Recognition of the putative regulatory protein HPQ03_16430 by an antibody Fv

The target is the putative regulatory protein HPQ03_16430, or possibly one domain of it, with this sequence: MEQNLLSIGFGSTVVADRVVAIVSPNSAPMKRLKDEAKKDKRLIDATHGRRTRAIIIMDSNHIVLSAIQAETVSQRYSTL

Its binding site combines largely hydrophobic strands with neighbouring helices and a loop that supply polar and charged groups. The binder is an antibody Fv, made of heavy-chain (HC) and light-chain (LC) variable domains.

The starting design is: VH: QITLKESGPTLVKPTQTLTLTCTFSGFLFINHLVSLSWIRQPPGKALEWLASIWASDKKIYNPSLKSRLTVTKDTSKNQVVLTMTNMDPVDTATYYCARFDFLGFEYWGQGTLVTVSS VL: DIQMTQSPSSLSTSVGDRVTITCRASQDGGIFFAWYQQKPGKAPKLLIYDASKLQSGVASRFSGSGSGTDFTFTISSLQPEDVATYFCQQANFFSETFGQGTKLEIK

Here is the predicted structure of the unmutated complex.
């Protein structure tokens, strides 16, 4: 059994099999998602202080913030 | 042009297993920006979400029906398949395939009426 | 599980009248909120997304508002072609829930 790791920038990875969706942060629903996840301590910030460019939804209902554009992260996922 | 079309039996006997296929075209189901869902509607009644599948192959199910449902995909054939076990007359409904793109269900199939009767 | 309670269940009114339909979520847990129109024998048509944004090609007499648990759909001036059933919908990445619908008729 081999687990694939999805690179999300700055040496950070997530387990690809646990990813539900990869979305753009630039909408009102996604802003609410981030705020609620932060309040519930389900937010994982992997941007290293850079602007959020992607939100990665995990099957544990955690969200992971990446500074890599959502389209780029999705392309990386597709090539695993 | 994005299209979705449901296919499968229109008459099923009680206790049998229903298998429906959604064939889609006009988009690639290989990125993580959309999901495909099965939604049913008994005649004259509300829409009821059954299951969804994401391009990641993650599957989510209506908890009240989860033990009876399986959703799978075959992206090489542009198909998503729903299996629902132990059909009962109360499951008589129009079954829809629809695409979710984070805003809502903009694209729906025409639906297929499945009647569960002896 | 989030339940969506839609009211009224049916409504009969006149051409030109303002129509208001409401949905209440049993709890705040949705990320996406939409309104759909459905005519007999047809699949639902998306009218409003993100609670208040008009889908492309949808007439400006339709509008939506609300947040959290309380949402409102409005037709500013009812037209004959607006006779249909209207549904609200709330969703997140793990579940989807529809309201029971509102049948709209013209007197």
């Amino acid at each position: 059994m081999e687990q694939n790791l999805l690179s999300i920038g700055f040496g950070s990875t997530v387990v690809a099999d646990r990813v539900v969706a990869i979305v753009s942060p630039n909408s009102a629903p996604m802003k609410r998602l981030k705020d609620e996840a932060k309040k519930d301590k389900r937010l994982i910030d992997a941007t290293h202080g850079r602007r959020t460019r992607a939100i990665i939804i995990m099957d544990s209902n955690h969200i992971v913030l990446s500074a890599i554009q959502a389209e780029t992260v999705s392309q990386r996922y597709s090539t695993l | 042009q994005i299209t979705l079309k449901e296919s499968g039996p229109t008459l099923v006997k009680p206790t049998q297993t229903l298998t429906l296929t959604c064939t889609f075209s006009g988009f690639l189901f290989i990125n993580h920006l959309v999901s495909l869902s099965w939604i049913r509607q008994p005649p004259g009644k509300a829409l009821e979400w059954l299951a969804s599948i994401w391009a990641s192959d993650k599957k989510i199910y209506n908890p009240s029906l989860k033990s009876r449902l399986t959703v799978t995909k075959d992206t090489s054939k542009n198909q998503v398949v729903l299996t629902m076990t132990n059909m009962d007359p109360v499951d008589t409904a129009t079954y829809y395939c629809a695409r979710f793109d984070f805003l809502g269900f903009e694209y729906w199939g025409q639906g297929t009426l499945v009647t569960v009767s002896s | 599980d989030i339940q969506m309670t839609q009211s009224p269940s049916s409504l009969s009114t006149s051409v030109g009248d303002r129509v208001t339909i409401t949905c209440r979520a049993s709890q705040d847990g949705g990320i996406f909120f939409a309104w759909y129109q459905q005519k007999p024998g047809k699949a639902p048509k998306l009218l409003i997304y993100d609670a208040s944004k008009l889908q492309s090609g949808v007439a400006s007499r339709f509008s939506g508002s609300g947040s959290g648990t309380d949402f409102t759909f409005t037709i500013s001036s009812l037209q004959p072609e607006d006779v249909a059933t209207y549904f609200c919908q709330q969703a997140n990445f793990f579940s989807e829930t529809f309201g029971q619908g509102t049948k709209l008729e013209i007197k």

Numbering is sequential along each chain, and residues without an HC or LC label belong to the target. The site's strands carry V20, A21, I22, V23 and I57, with D17, R32, D59 and Y77 among the surrounding residues. Every structure and outcome here comes from computation, and none from measurement. Each trial modifies the current lead, initially the starting design.

Trial 1. Against the starting design, HC I60F with LC E96S likely wins on binding by a wide margin. Neither original residue holds a steady contact, but HC F60 in CDR-H2 reaches V20, plausibly burying more hydrophobic surface. LC S96 stays unengaged, and LC F94 loses its contact with D59. The effects are not separated, and both substitutions are carried forward.

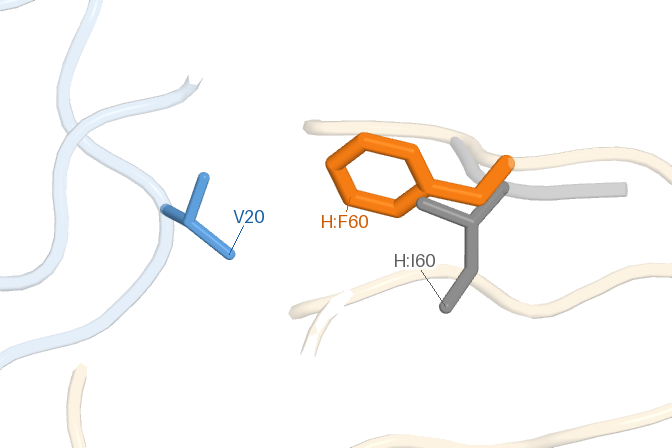
HC I60F beside target V20, with the old side chain gray, the new one orange and the target blue. In every panel, a dashed line is a polar contact in that particular model; the text counts only contacts that most of the models share.

Trial 2. For HC W54R, HC K58E and LC I31R, the prediction is that binding deteriorates sharply. In the current lead, HC W54 covers V20 and A21, HC K58 forms a salt bridge with D59, and LC I31 touches L33. The variant cannot be placed reliably, so repulsion from D59 and the cost of burying charge are only inferences. The lead stands.

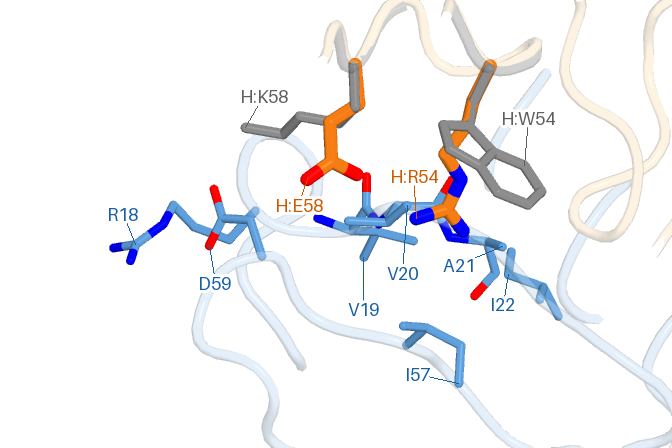
HC K58E and HC W54R, overlaid on the lead's pose near target V20, A21 and D59.

Trial 3. LC D50E with LC F93I is predicted to weaken binding and is not kept. LC E50 retains its charge and touches P29, yet loses the salt bridge to R32, suggesting that length matters. In CDR-L3, LC I93 keeps I57 and gains V20 but gives up the ring's contacts with A21, M30 and L33.

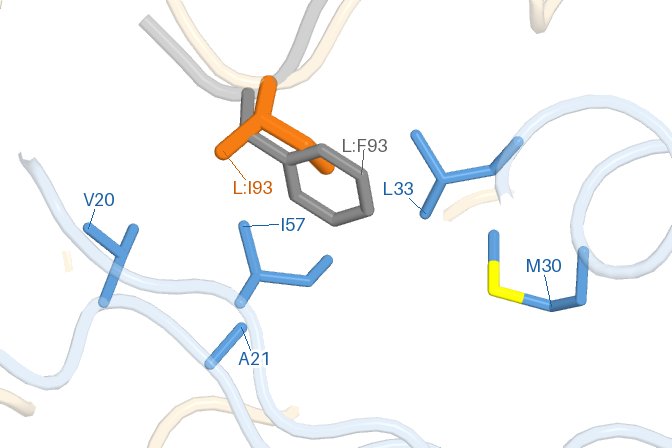
LC F93I among target V20, A21, M30, L33 and I57.

Trial 4. The HC F102N, LC F93K and LC F94K substitutions greatly reduce predicted affinity and are discarded. They remove the rings that meet V23, the patch around M30, and I57 and N61, respectively. No dependable pose emerges, but polar and charged groups are presumably poor partners for this mostly nonpolar surface.

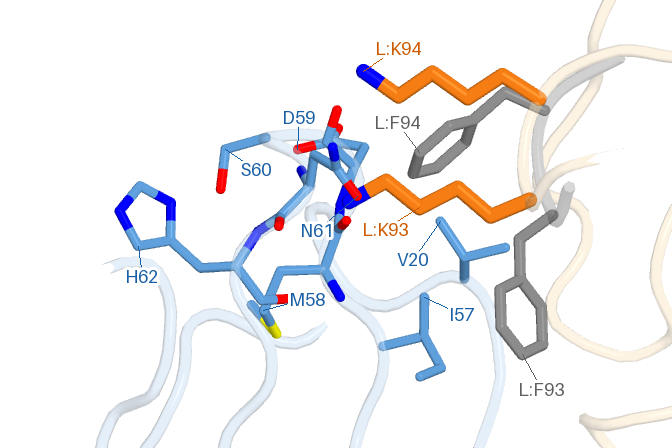
LC F93K and LC F94K, overlaid on the lead's pose near target V20, I57, D59 and N61.

Trial 5. Against the current lead, HC W54Q with LC D50F likely loses heavily on binding. The variant's placement is uncertain. Glutamine offers V20 and A21 less nonpolar surface than tryptophan, and phenylalanine cannot form the salt bridge with R32, so either may contribute. Neither is retained.

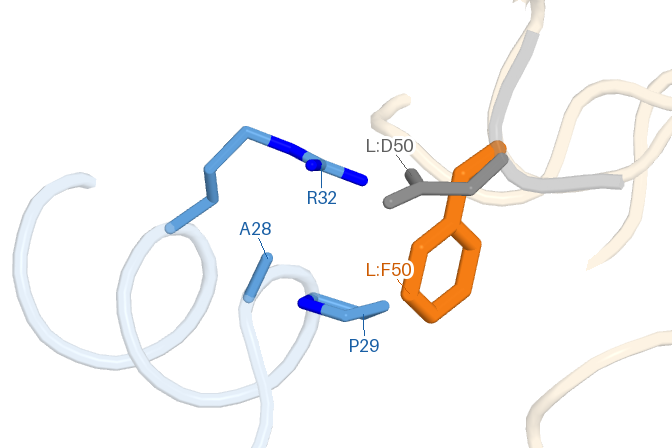
LC D50F, overlaid on the lead's pose beside target A28, P29 and R32.

Trial 6. For HC H32L with HC F102L, modelled binding improves greatly. In CDR-H1, HC L32 preserves the histidine's contacts with I22 and S74, adds Y77, and forms a backbone-to-backbone hydrogen bond with I22. Such pairing may secure the loop against the target strand. HC L102 in CDR-H3 meets V23 as phenylalanine does, and its share of the gain is unknown. This variant becomes the current lead.

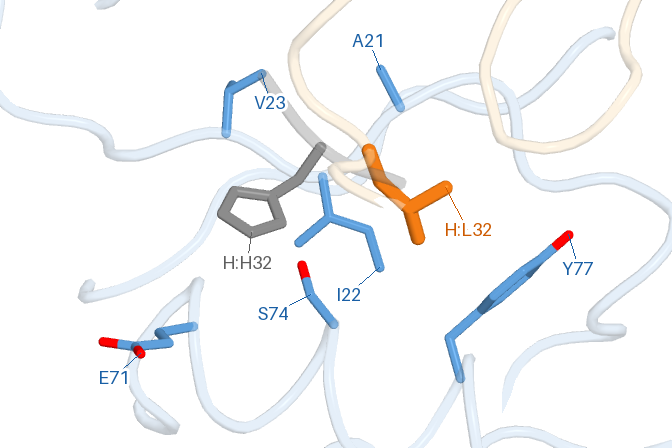
HC H32L beside target I22, S74 and Y77.

Trial 7. HC K58V with HC F60V weakens computed binding, so the lead is unchanged. HC K58 lies along R18, V19 and V20, hydrogen-bonds to the D17 backbone and pairs with D59, whereas valine keeps only V20. HC V60 has no steady contact with V20. Both replacements appear too short, and the first also removes a complementary charge.

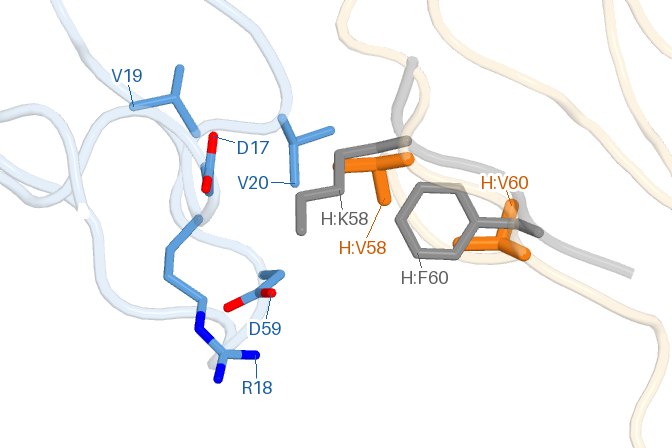
HC K58V and HC F60V near target D17, R18, V19, V20 and D59.

Trial 8. The HC L32F and LC F93W substitutions reduce predicted affinity and are set aside. HC F32 keeps the leucine's interactions and adds A21. LC W93 exchanges V23 for L33, while its neighbour LC F94 loses I57. Crowding by the larger rings is possible, but the contacts do not clearly explain the decline.

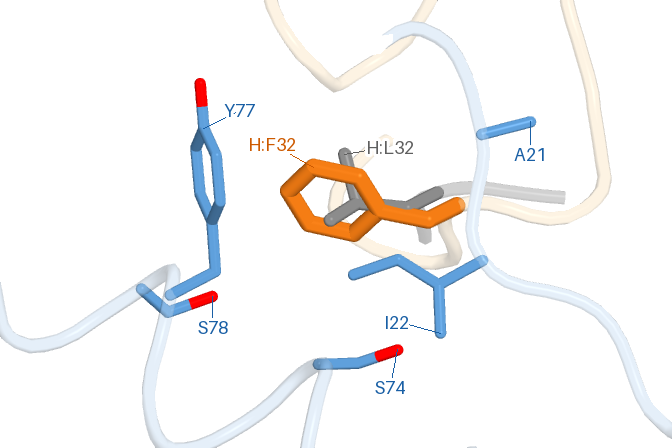
HC L32F beside target A21, I22, S74 and Y77.

Trial 9. Against the current lead, the combination of HC L32K, HC L33A and HC S56T likely wins on binding. HC K32 preserves the leucine's packing and backbone bond while adding a hydrogen bond to S78, as suits a long chain with a polar tip. HC T56 keeps the serine's hydrogen bonds to V19, V20 and Y77 and, with its extra methyl group, also packs against V19 and Y77. HC A33, like its predecessor, only grazes I22 and V23. All three are carried forward.

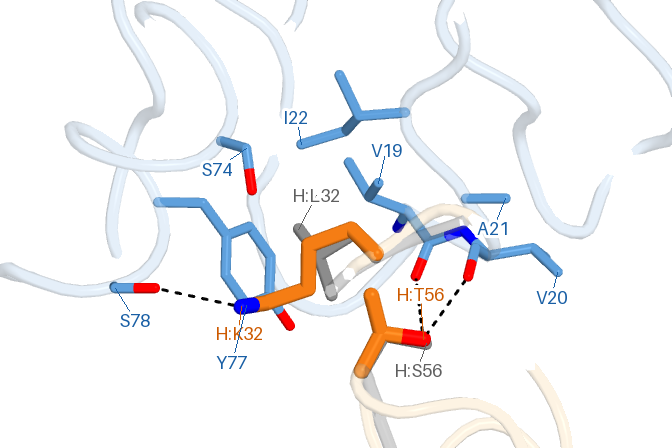
HC L32K and HC S56T with target V19, V20, I22, Y77 and S78.

Trial 10. For HC T56Y with LC F93T, predicted binding deteriorates severely, and the lead stays. HC Y56 gains a hydrogen bond to S74 but loses those to the V19 and V20 backbone. LC T93 leaves the ring's hydrophobic patch for L33 and N61. The binder shifts and HC K32 parts from I22, so the new contacts apparently cannot replace the old arrangement.

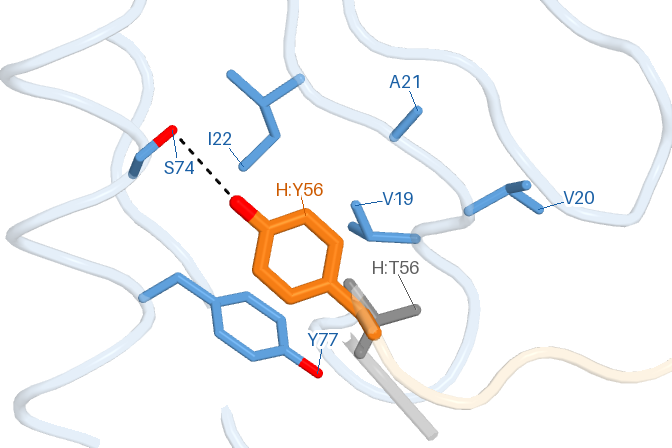
HC T56Y among target V19, V20, I22, S74 and Y77.

Trial 11. Together, HC W54L, LC D28T and LC F94Y are expected to weaken binding greatly and are not adopted. LC Y94 adds hydrogen bonds to N61 and the M58 backbone, and LC T28 removes a negative charge near E36. However, HC L54 loses A21, and HC T56 lets go of V19. The disturbance in CDR-H2 may outweigh the apparent light-chain gains.

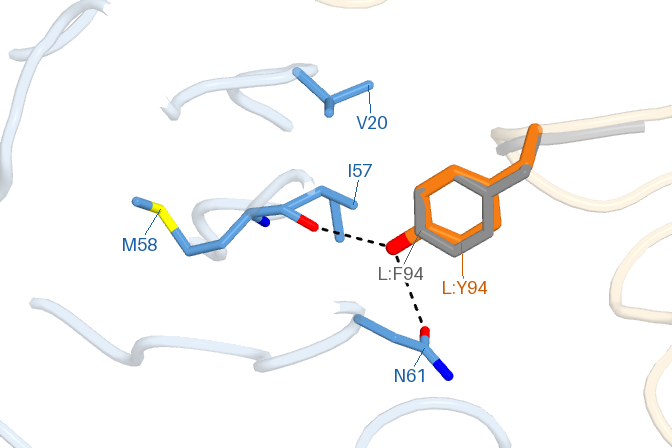
LC F94Y beside target V20, I57, M58 and N61.

Trial 12. The HC I30T and HC K32F substitutions are roughly neutral for predicted affinity, leaving the lead in place. HC T30 loses only a glancing contact with S74. HC F32 keeps the I22 backbone bond and the lysine's packing but lacks the S78 bond, while HC T56 loses its bond to Y77. Those two bonds may be dispensable. The tolerance of phenylalanine here also casts suspicion on LC F93W in trial 8.

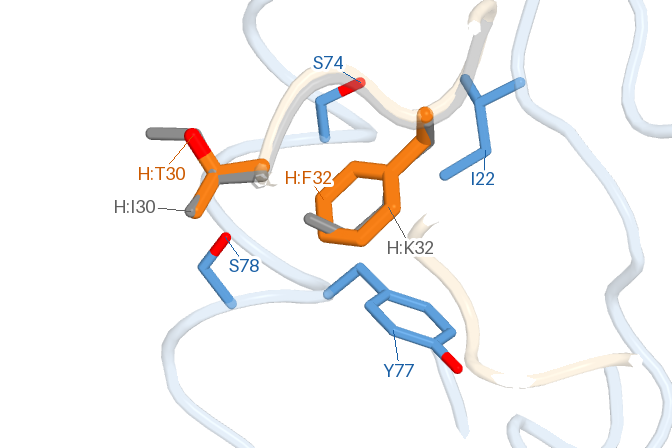
HC K32F and HC I30T near target I22, S74, Y77 and S78.

Trial 13. Against the current lead, HC K32G with HC T56S likely loses on binding and is dropped. HC G32 bonds through its backbone to I22 and S74 but has no side chain to pack. HC S56 retains its hydrogen bonds yet no longer rests against V19, and LC I31 loses P29 and R32. Hydrogen bonds here seem to work best with packing around them.

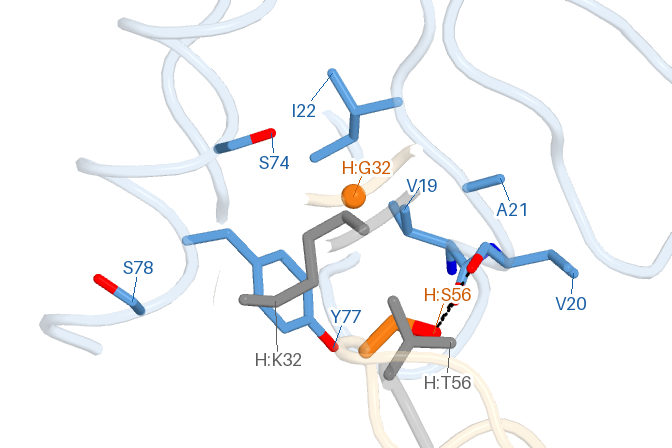
HC T56S and HC K32G with target V19, V20, I22, S74 and Y77.

Trial 14. For HC A33I with HC K58D, computed binding deteriorates steeply, and neither is kept. HC A33 is peripheral in the lead, whereas HC K58 engages D17 and D59. Aspartate would bring negative charge to this acidic region, echoing trial 2, though without a trustworthy pose repulsion remains a conjecture.

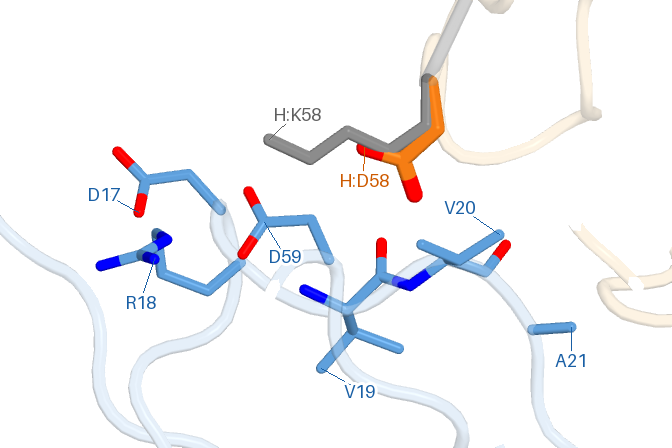
HC K58D, overlaid on the lead's pose near target D17, R18, V20 and D59.

Trial 15. Combined, HC A33L, LC D28E and LC F93S greatly weaken modelled binding, and the lead holds. HC L33 rests against V23, and LC E28 has no steady partner. LC S93 keeps I57 but loses A21, V23 and M30, while HC K32 detaches from I22. Removing the ring is a plausible cause, consistent with the other replacements of LC F93.

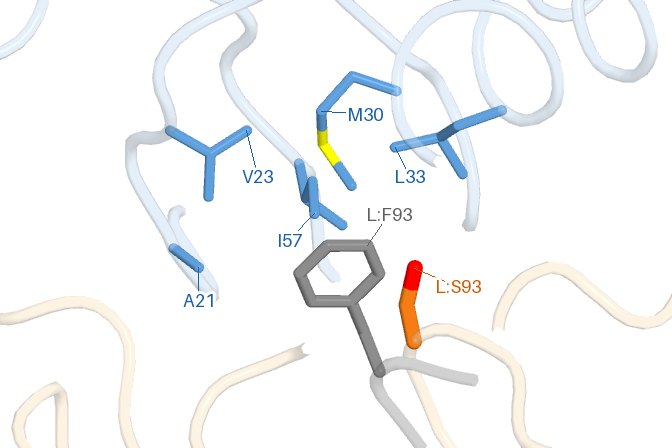
LC F93S among target A21, V23, M30, L33 and I57.

Trial 16. The HC W54A and LC D50L substitutions sharply reduce predicted affinity and are not carried forward. The bound geometry is unresolved. Alanine probably leaves V20 and A21 uncovered, while leucine offers R32 no countercharge.

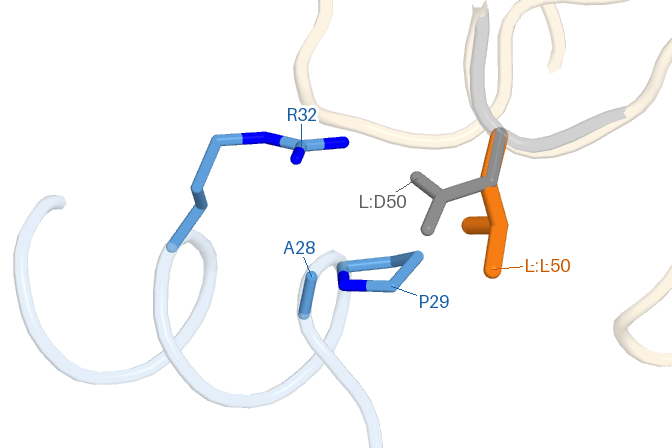
LC D50L, overlaid on the lead's pose beside target A28, P29 and R32.

The best design overall is that of trial 9, predicted to bind far better than the start and modelled with a confident interface. It carries HC H32K, HC L33A, HC S56T, HC I60F, HC F102L and LC E96S.

Its sequence is: VH: QITLKESGPTLVKPTQTLTLTCTFSGFLFINKAVSLSWIRQPPGKALEWLASIWATDKKFYNPSLKSRLTVTKDTSKNQVVLTMTNMDPVDTATYYCARFDLLGFEYWGQGTLVTVSS VL: DIQMTQSPSSLSTSVGDRVTITCRASQDGGIFFAWYQQKPGKAPKLLIYDASKLQSGVASRFSGSGSGTDFTFTISSLQPEDVATYFCQQANFFSSTFGQGTKLEIK

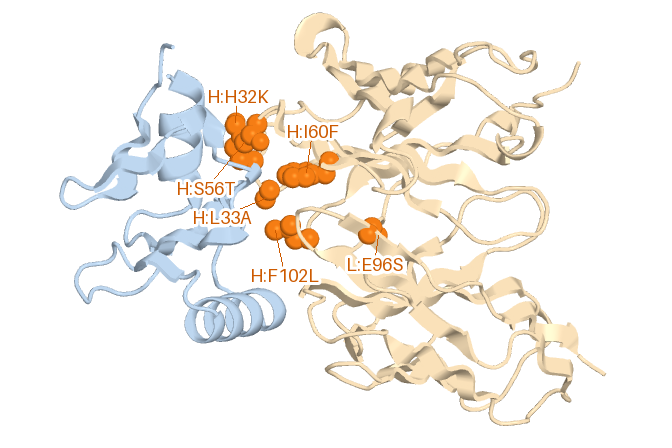
The final complex, with the target pale blue, the binder pale orange and side chains that differ from the start as orange spheres.

The predictions favor a binder that covers the target's hydrophobic strands and hydrogen-bonds to their backbone. Because every trial combines substitutions, preferences at single positions are inferred. On the heavy chain, HC 32 suits a substantial side chain, such as lysine, leucine or phenylalanine, that packs against I22, S74 and Y77 while its backbone pairs with I22. HC 56 suits a small hydroxyl-bearing residue, preferably threonine. Aromatic HC W54 and HC F60 cover V20, nonpolar HC L102 meets V23, and the long, positive HC K58 reaches D17 and D59.

On the light chain, the predictions favor LC F93 against A21, V23, M30 and I57, supported by nonpolar LC I31, LC F32 and LC F94, with the short acidic LC D50 facing R32. They disfavor acidic or short residues at HC 58, smaller or charged ones at HC 54, a bulky ring at HC 56, glycine at HC 32, loss of the LC D50 salt bridge, and every tested replacement of LC F93.